Student: The target is an IDEAL domain-containing protein from Terribacillus: MNLKKDCFNFLTEHLTTTRTYTLEHNNIFHVMDSQFIVAEVLDASDEELYTILDILRKMEPSQDNLHQFLSHMAALYISVNVNS

The starting antibody Fv, numbered sequentially along each chain, is: VH: EVQLVESGGGLVQPGGSLRLSCAASGFTFSEYFMNWVRQAPGKGLEWVGEIKSKRRSYTTHYAESVKGRFTISRDDSKNSLYLQMNSLKTEDTAVYYCARLKDRYTPTGKIEDNRSPWGQGTTVTVSS VL: DIVMTQTPLSLSVTPGQPASISCKSSQSIPYFNGITRLNWVLQKPGQSPQRLIYEASKRDSGVPDRFSGSGSGTDFTLKISRVEAEDVGVYYCMQYFDLPTFGQGTKLEIK

Tutor: Every structure and binding outcome here is a computer prediction, not a measurement.

Student: Is binding stronger or weaker with glutamine in place of heavy-chain Phe33, tyrosine in place of heavy-chain Arg55 and valine in place of heavy-chain Pro107?

Tutor: Weaker, by prediction. Originally, the phenylalanine rests against target Asp43, the arginine forms a salt bridge with target Glu40, and the proline meets target Met32. The variant has no reliable pose, and no single mutation can be blamed.

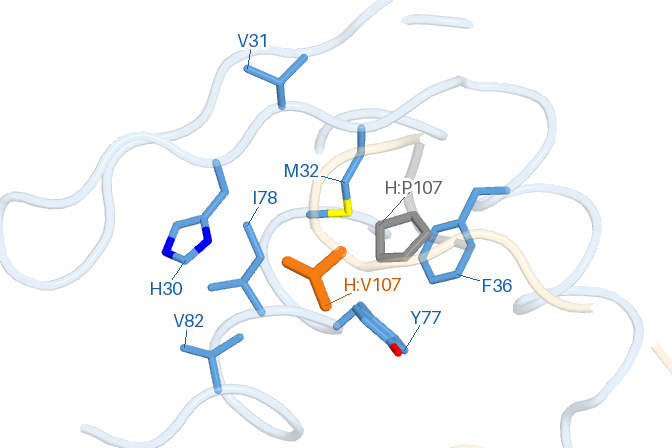
Valine in place of heavy-chain Pro107 near target Met32 and Phe36, with the old side chain gray, the new one orange and target residues blue. Only one of the repeated predictions is pictured each time, with dashes for its possible hydrogen bonds; only those that persist from model to model count as bonds in the text.

Student: Keep, cut or indifferent: tyrosine in place of heavy-chain Arg55, lysine in place of heavy-chain Arg56 and tryptophan in place of light-chain Phe32?

Tutor: Cut; predicted binding worsens. Both arginines pair with target Glu40, and the second also with target Glu48, while the phenylalanine lies against target Phe8, Thr12, Leu15 and Val38. The new arrangement is uncertain, and the three effects cannot be separated.

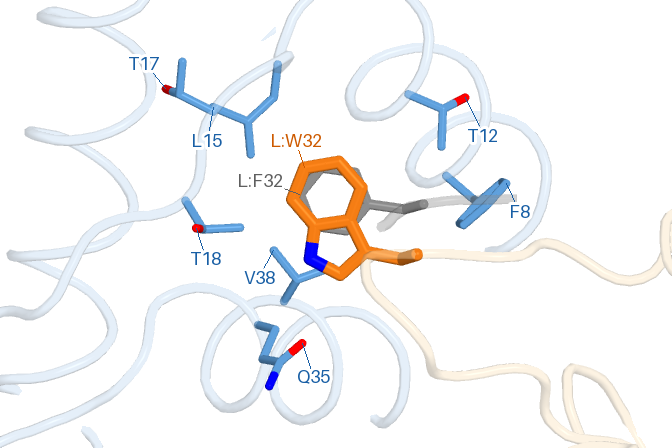
Tryptophan in place of light-chain Phe32, near target Phe8, Leu15 and Val38.

Student: Does aspartate in place of light-chain Asn33 damage binding?

Tutor: It does; modelled binding suffers. The asparagine touches target Thr18 and has a backbone hydrogen bond with target Gln35. Aspartate is similar in shape, so its charge may be unwelcome, though there is no dependable structure to check.

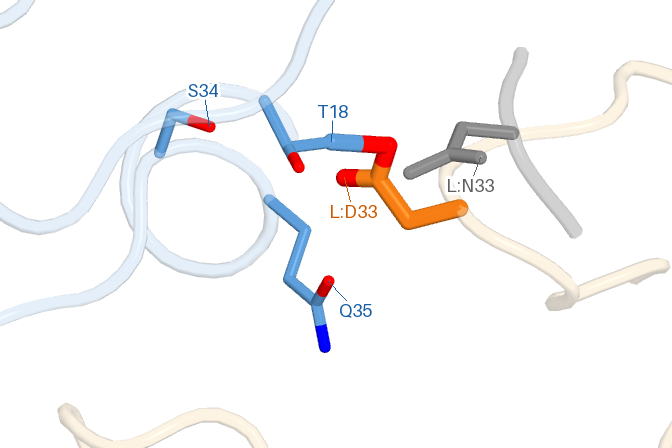
Aspartate in place of light-chain Asn33, near target Thr18 and Gln35.

Student: Is binding stronger or weaker with tyrosine in place of both heavy-chain Pro107 and light-chain Arg37?

Tutor: Neither; it is predicted to be about equal, and the running best is unchanged. The heavy-chain tyrosine keeps the proline's contacts and reaches target Phe36 and Tyr77. The light-chain mutation loses a salt bridge to target Asp43 but removes a positive charge beside target Lys4. Gains and losses may cancel.

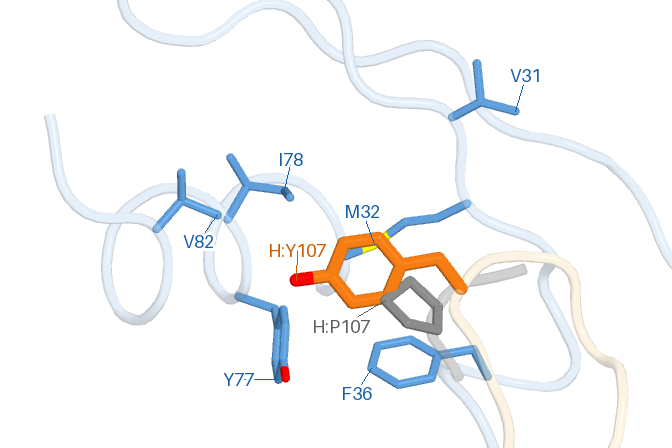
Tyrosine in place of heavy-chain Pro107, near target Met32, Phe36 and Tyr77.

Student: Keep, cut or indifferent: asparagine in place of heavy-chain Tyr105, proline in place of light-chain Phe32 and glutamate in place of light-chain Phe97?

Tutor: Cut; computed binding worsens, with no settled pose. The tyrosine normally covers target Gln35 and Ala39, and light-chain Phe97 covers target Lys4, Lys5, Phe8 and Leu42. Removing three aromatic rings plausibly costs much of the packing against the target's helices.

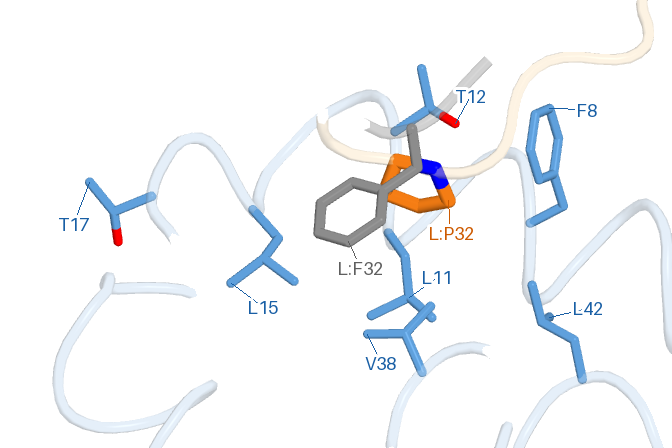
Proline in place of light-chain Phe32, near target Phe8, Leu15 and Val38.

Student: Do phenylalanine in place of heavy-chain Arg55 and isoleucine in place of heavy-chain Arg56 damage binding?

Tutor: They do; predicted binding suffers. The pose is unresolved, but neither hydrophobic replacement can form the arginines' salt bridges with target Glu40 and Glu48.

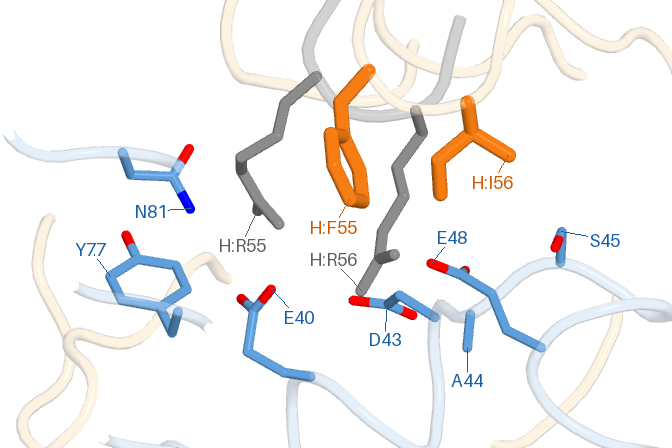
Phenylalanine and isoleucine in place of heavy-chain Arg55 and Arg56, overlaid on the earlier pose near target Glu40 and Glu48.

Student: Stronger or weaker with isoleucine in place of light-chain Phe32 and glutamine in place of light-chain Asp98?

Tutor: Weaker in the prediction, with no trustworthy pose. The aspartate only grazes target Asn2, so the lost ring is the likelier cause.

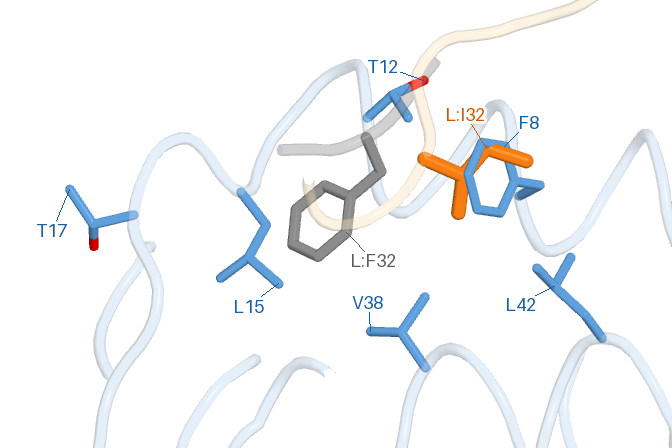
Isoleucine in place of light-chain Phe32, overlaid on the earlier pose near target Phe8 and Leu15.

Student: Give me a call on proline in place of heavy-chain Gly109.

Tutor: Indifferent; computed binding is flat. Either residue merely brushes target Asp33.

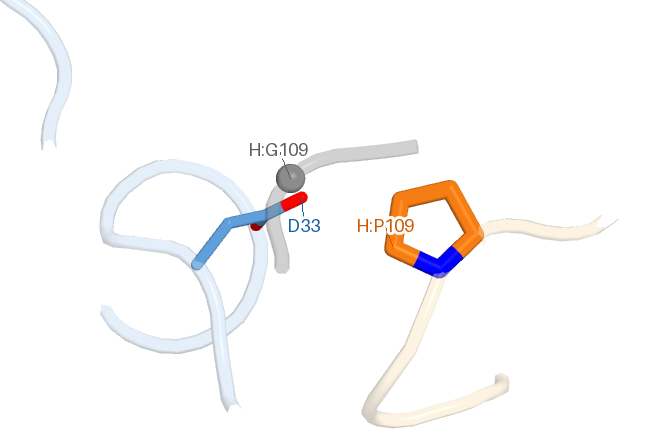
Proline in place of heavy-chain Gly109 near target Asp33, with the old binder overlaid on the new pose.

Student: Do tryptophan in place of light-chain Tyr31 and isoleucine in place of light-chain Arg37 damage binding?

Tutor: They don't; predicted binding is stable. Either ring only skims target Phe8 and Thr12, and isoleucine drops both the arginine's salt bridge and its likely repulsion. The start remains the running best.

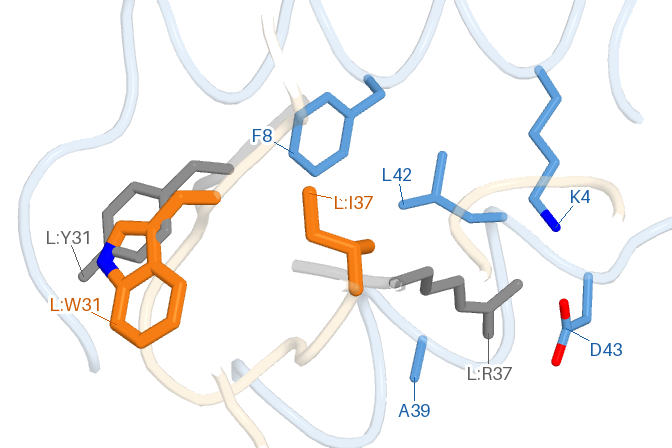
Tryptophan and isoleucine in place of light-chain Tyr31 and Arg37, near target Lys4, Phe8 and Asp43.

Student: Stronger or weaker with histidine in place of heavy-chain Arg55, tryptophan in place of heavy-chain Thr108 and leucine in place of light-chain Ile35?

Tutor: Stronger, as modelled, so all three enter the running best. Where isoleucine meets target Gln35, leucine reaches the hydrophobic target residues Phe8, Ala39 and Leu42. Histidine hydrogen-bonds to target Glu40, replacing the salt bridge, and tryptophan hardly touches the target. The leucine is a plausible cause, but is not isolated.

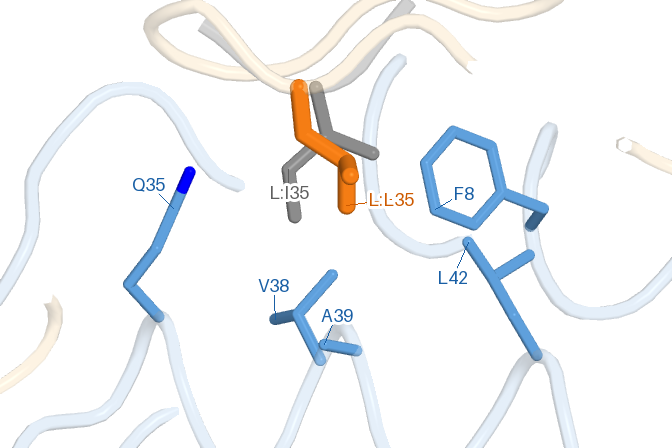
Leucine in place of light-chain Ile35, near target Phe8, Ala39 and Leu42.

Student: Keep, cut or indifferent: tryptophan in place of light-chain Phe32, alone?

Tutor: Keep; predicted binding improves, making this the running best. The larger ring retains the packing, adds target Ser34, and hydrogen-bonds to the backbone of target Leu15, which phenylalanine's ring cannot do. Its earlier poor showing may reflect its companion mutations or the different background.

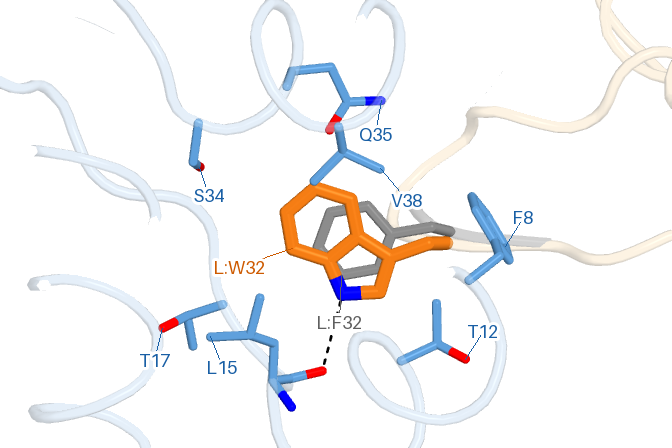
Tryptophan in place of light-chain Phe32, near target Leu15, Ser34 and Val38.

Student: Do arginine in place of heavy-chain His55 and threonine in place of heavy-chain Trp108 damage binding?

Tutor: They don't; computed binding improves, and both reversions carry forward. Arginine regains the salt bridge to target Glu40 and lies against target Tyr77 and Asn81. It probably matters more than the threonine, which stays peripheral.

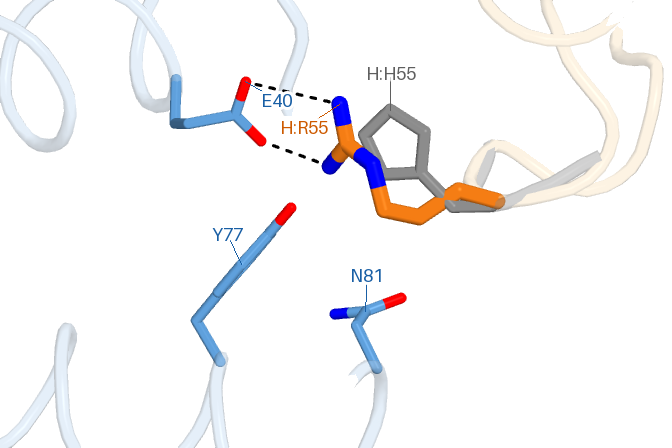
Arginine in place of heavy-chain His55, near target Glu40, Tyr77 and Asn81.

Student: Stronger or weaker with tyrosine in place of light-chain Asn33?

Tutor: Far weaker, by prediction. Tyrosine engages the target loop from Thr16 to Thr18 but gives up asparagine's packing and hydrogen bonds with target Gln35, which appear to be worth more.

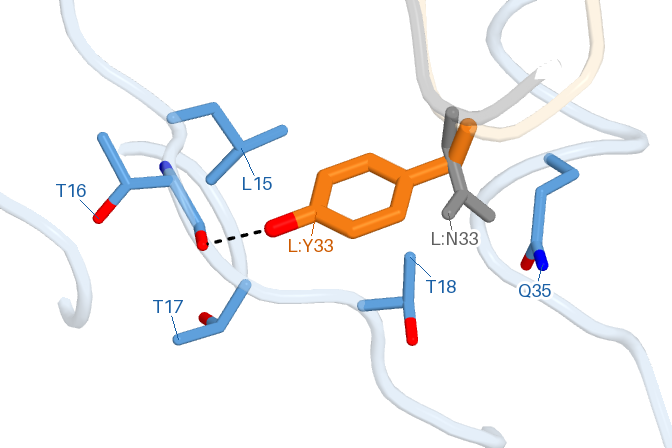
Tyrosine in place of light-chain Asn33, near target Thr16, Thr18 and Gln35.

Student: Give me a call on lysine in place of heavy-chain Arg56, arginine in place of heavy-chain Tyr105 and valine in place of light-chain Tyr31.

Tutor: Cut; modelled binding worsens. Lysine still pairs with target Glu40 but loses target Glu48 and the hydrogen bonds to the target backbone. The new arginine lacks tyrosine's hydrogen bond to target Gln35 and its packing against target Phe36 and Ala39. Either loss could contribute; the valine's position stays marginal.

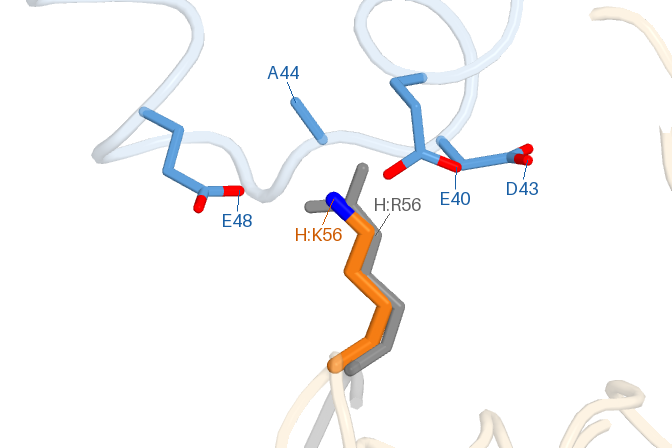
Lysine in place of heavy-chain Arg56, near target Glu40, Asp43 and Glu48.

Student: Do tryptophan in place of heavy-chain Tyr105 and leucine in place of light-chain Arg37 damage binding?

Tutor: They do; predicted binding suffers. Tryptophan loses the hydrogen bond to target Gln35 and contact with target Phe36, while leucine loses the salt bridge to target Asp43. Other designs tolerate replacing that arginine, so suspicion leans toward the tryptophan.

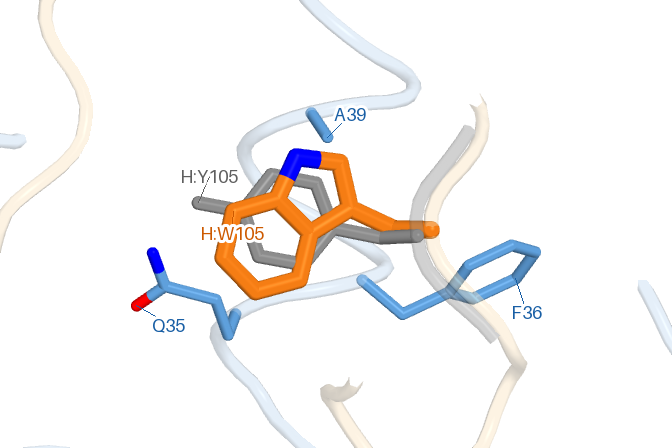
Tryptophan in place of heavy-chain Tyr105, near target Gln35, Phe36 and Ala39.

Student: Stronger or weaker with tyrosine in place of heavy-chain Arg55, arginine in place of heavy-chain Tyr105 and threonine in place of light-chain Leu35?

Tutor: Far weaker, as computed. No convincing pose emerges, but the replaced residues supply a salt bridge, a hydrogen bond and hydrophobic packing, all put at risk together.

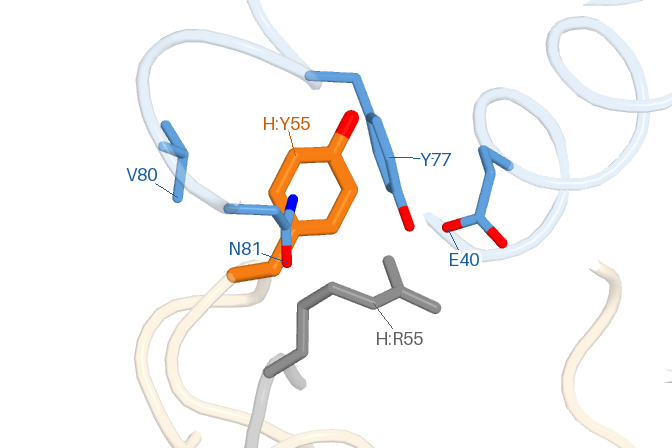
Tyrosine in place of heavy-chain Arg55, near target Glu40, Tyr77 and Asn81.

Student: Which design is best overall?

Tutor: The one with tryptophan in place of light-chain Phe32 and leucine in place of light-chain Ile35, predicted to bind far better than the start: VH: EVQLVESGGGLVQPGGSLRLSCAASGFTFSEYFMNWVRQAPGKGLEWVGEIKSKRRSYTTHYAESVKGRFTISRDDSKNSLYLQMNSLKTEDTAVYYCARLKDRYTPTGKIEDNRSPWGQGTTVTVSS VL: DIVMTQTPLSLSVTPGQPASISCKSSQSIPYWNGLTRLNWVLQKPGQSPQRLIYEASKRDSGVPDRFSGSGSGTDFTLKISRVEAEDVGVYYCMQYFDLPTFGQGTKLEIK

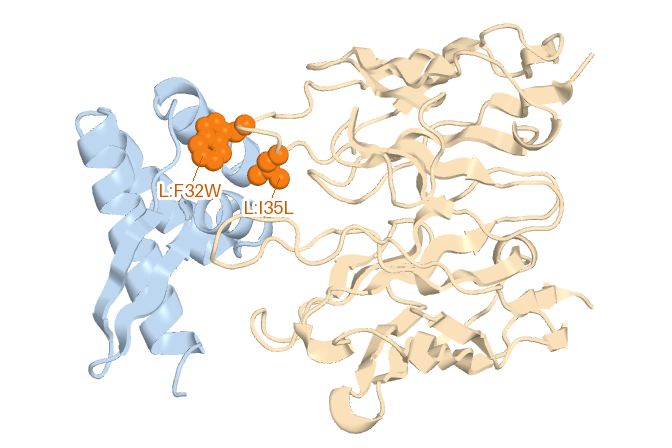
The final complex, with the target pale blue, the binder pale orange and side chains that differ from the start as orange spheres.

Student: What does this target want from a binder?

Tutor: The predictions favor hydrophobic bulk around target Phe8, Leu15, Val38 and Leu42, supplied by light-chain Trp32, Leu35 and Phe97. They favor neutral hydrogen-bonding partners for target Gln35, namely light-chain Asn33 and heavy-chain Tyr105. The acidic patch of target Glu40, Asp43 and Glu48 suits the positive heavy-chain Arg55, Arg56 and Lys102. The predictions disfavor aspartate or tyrosine at light-chain position 33 and, less certainly because the mutations come in groups, replacing the two heavy-chain arginines or removing the central aromatic rings.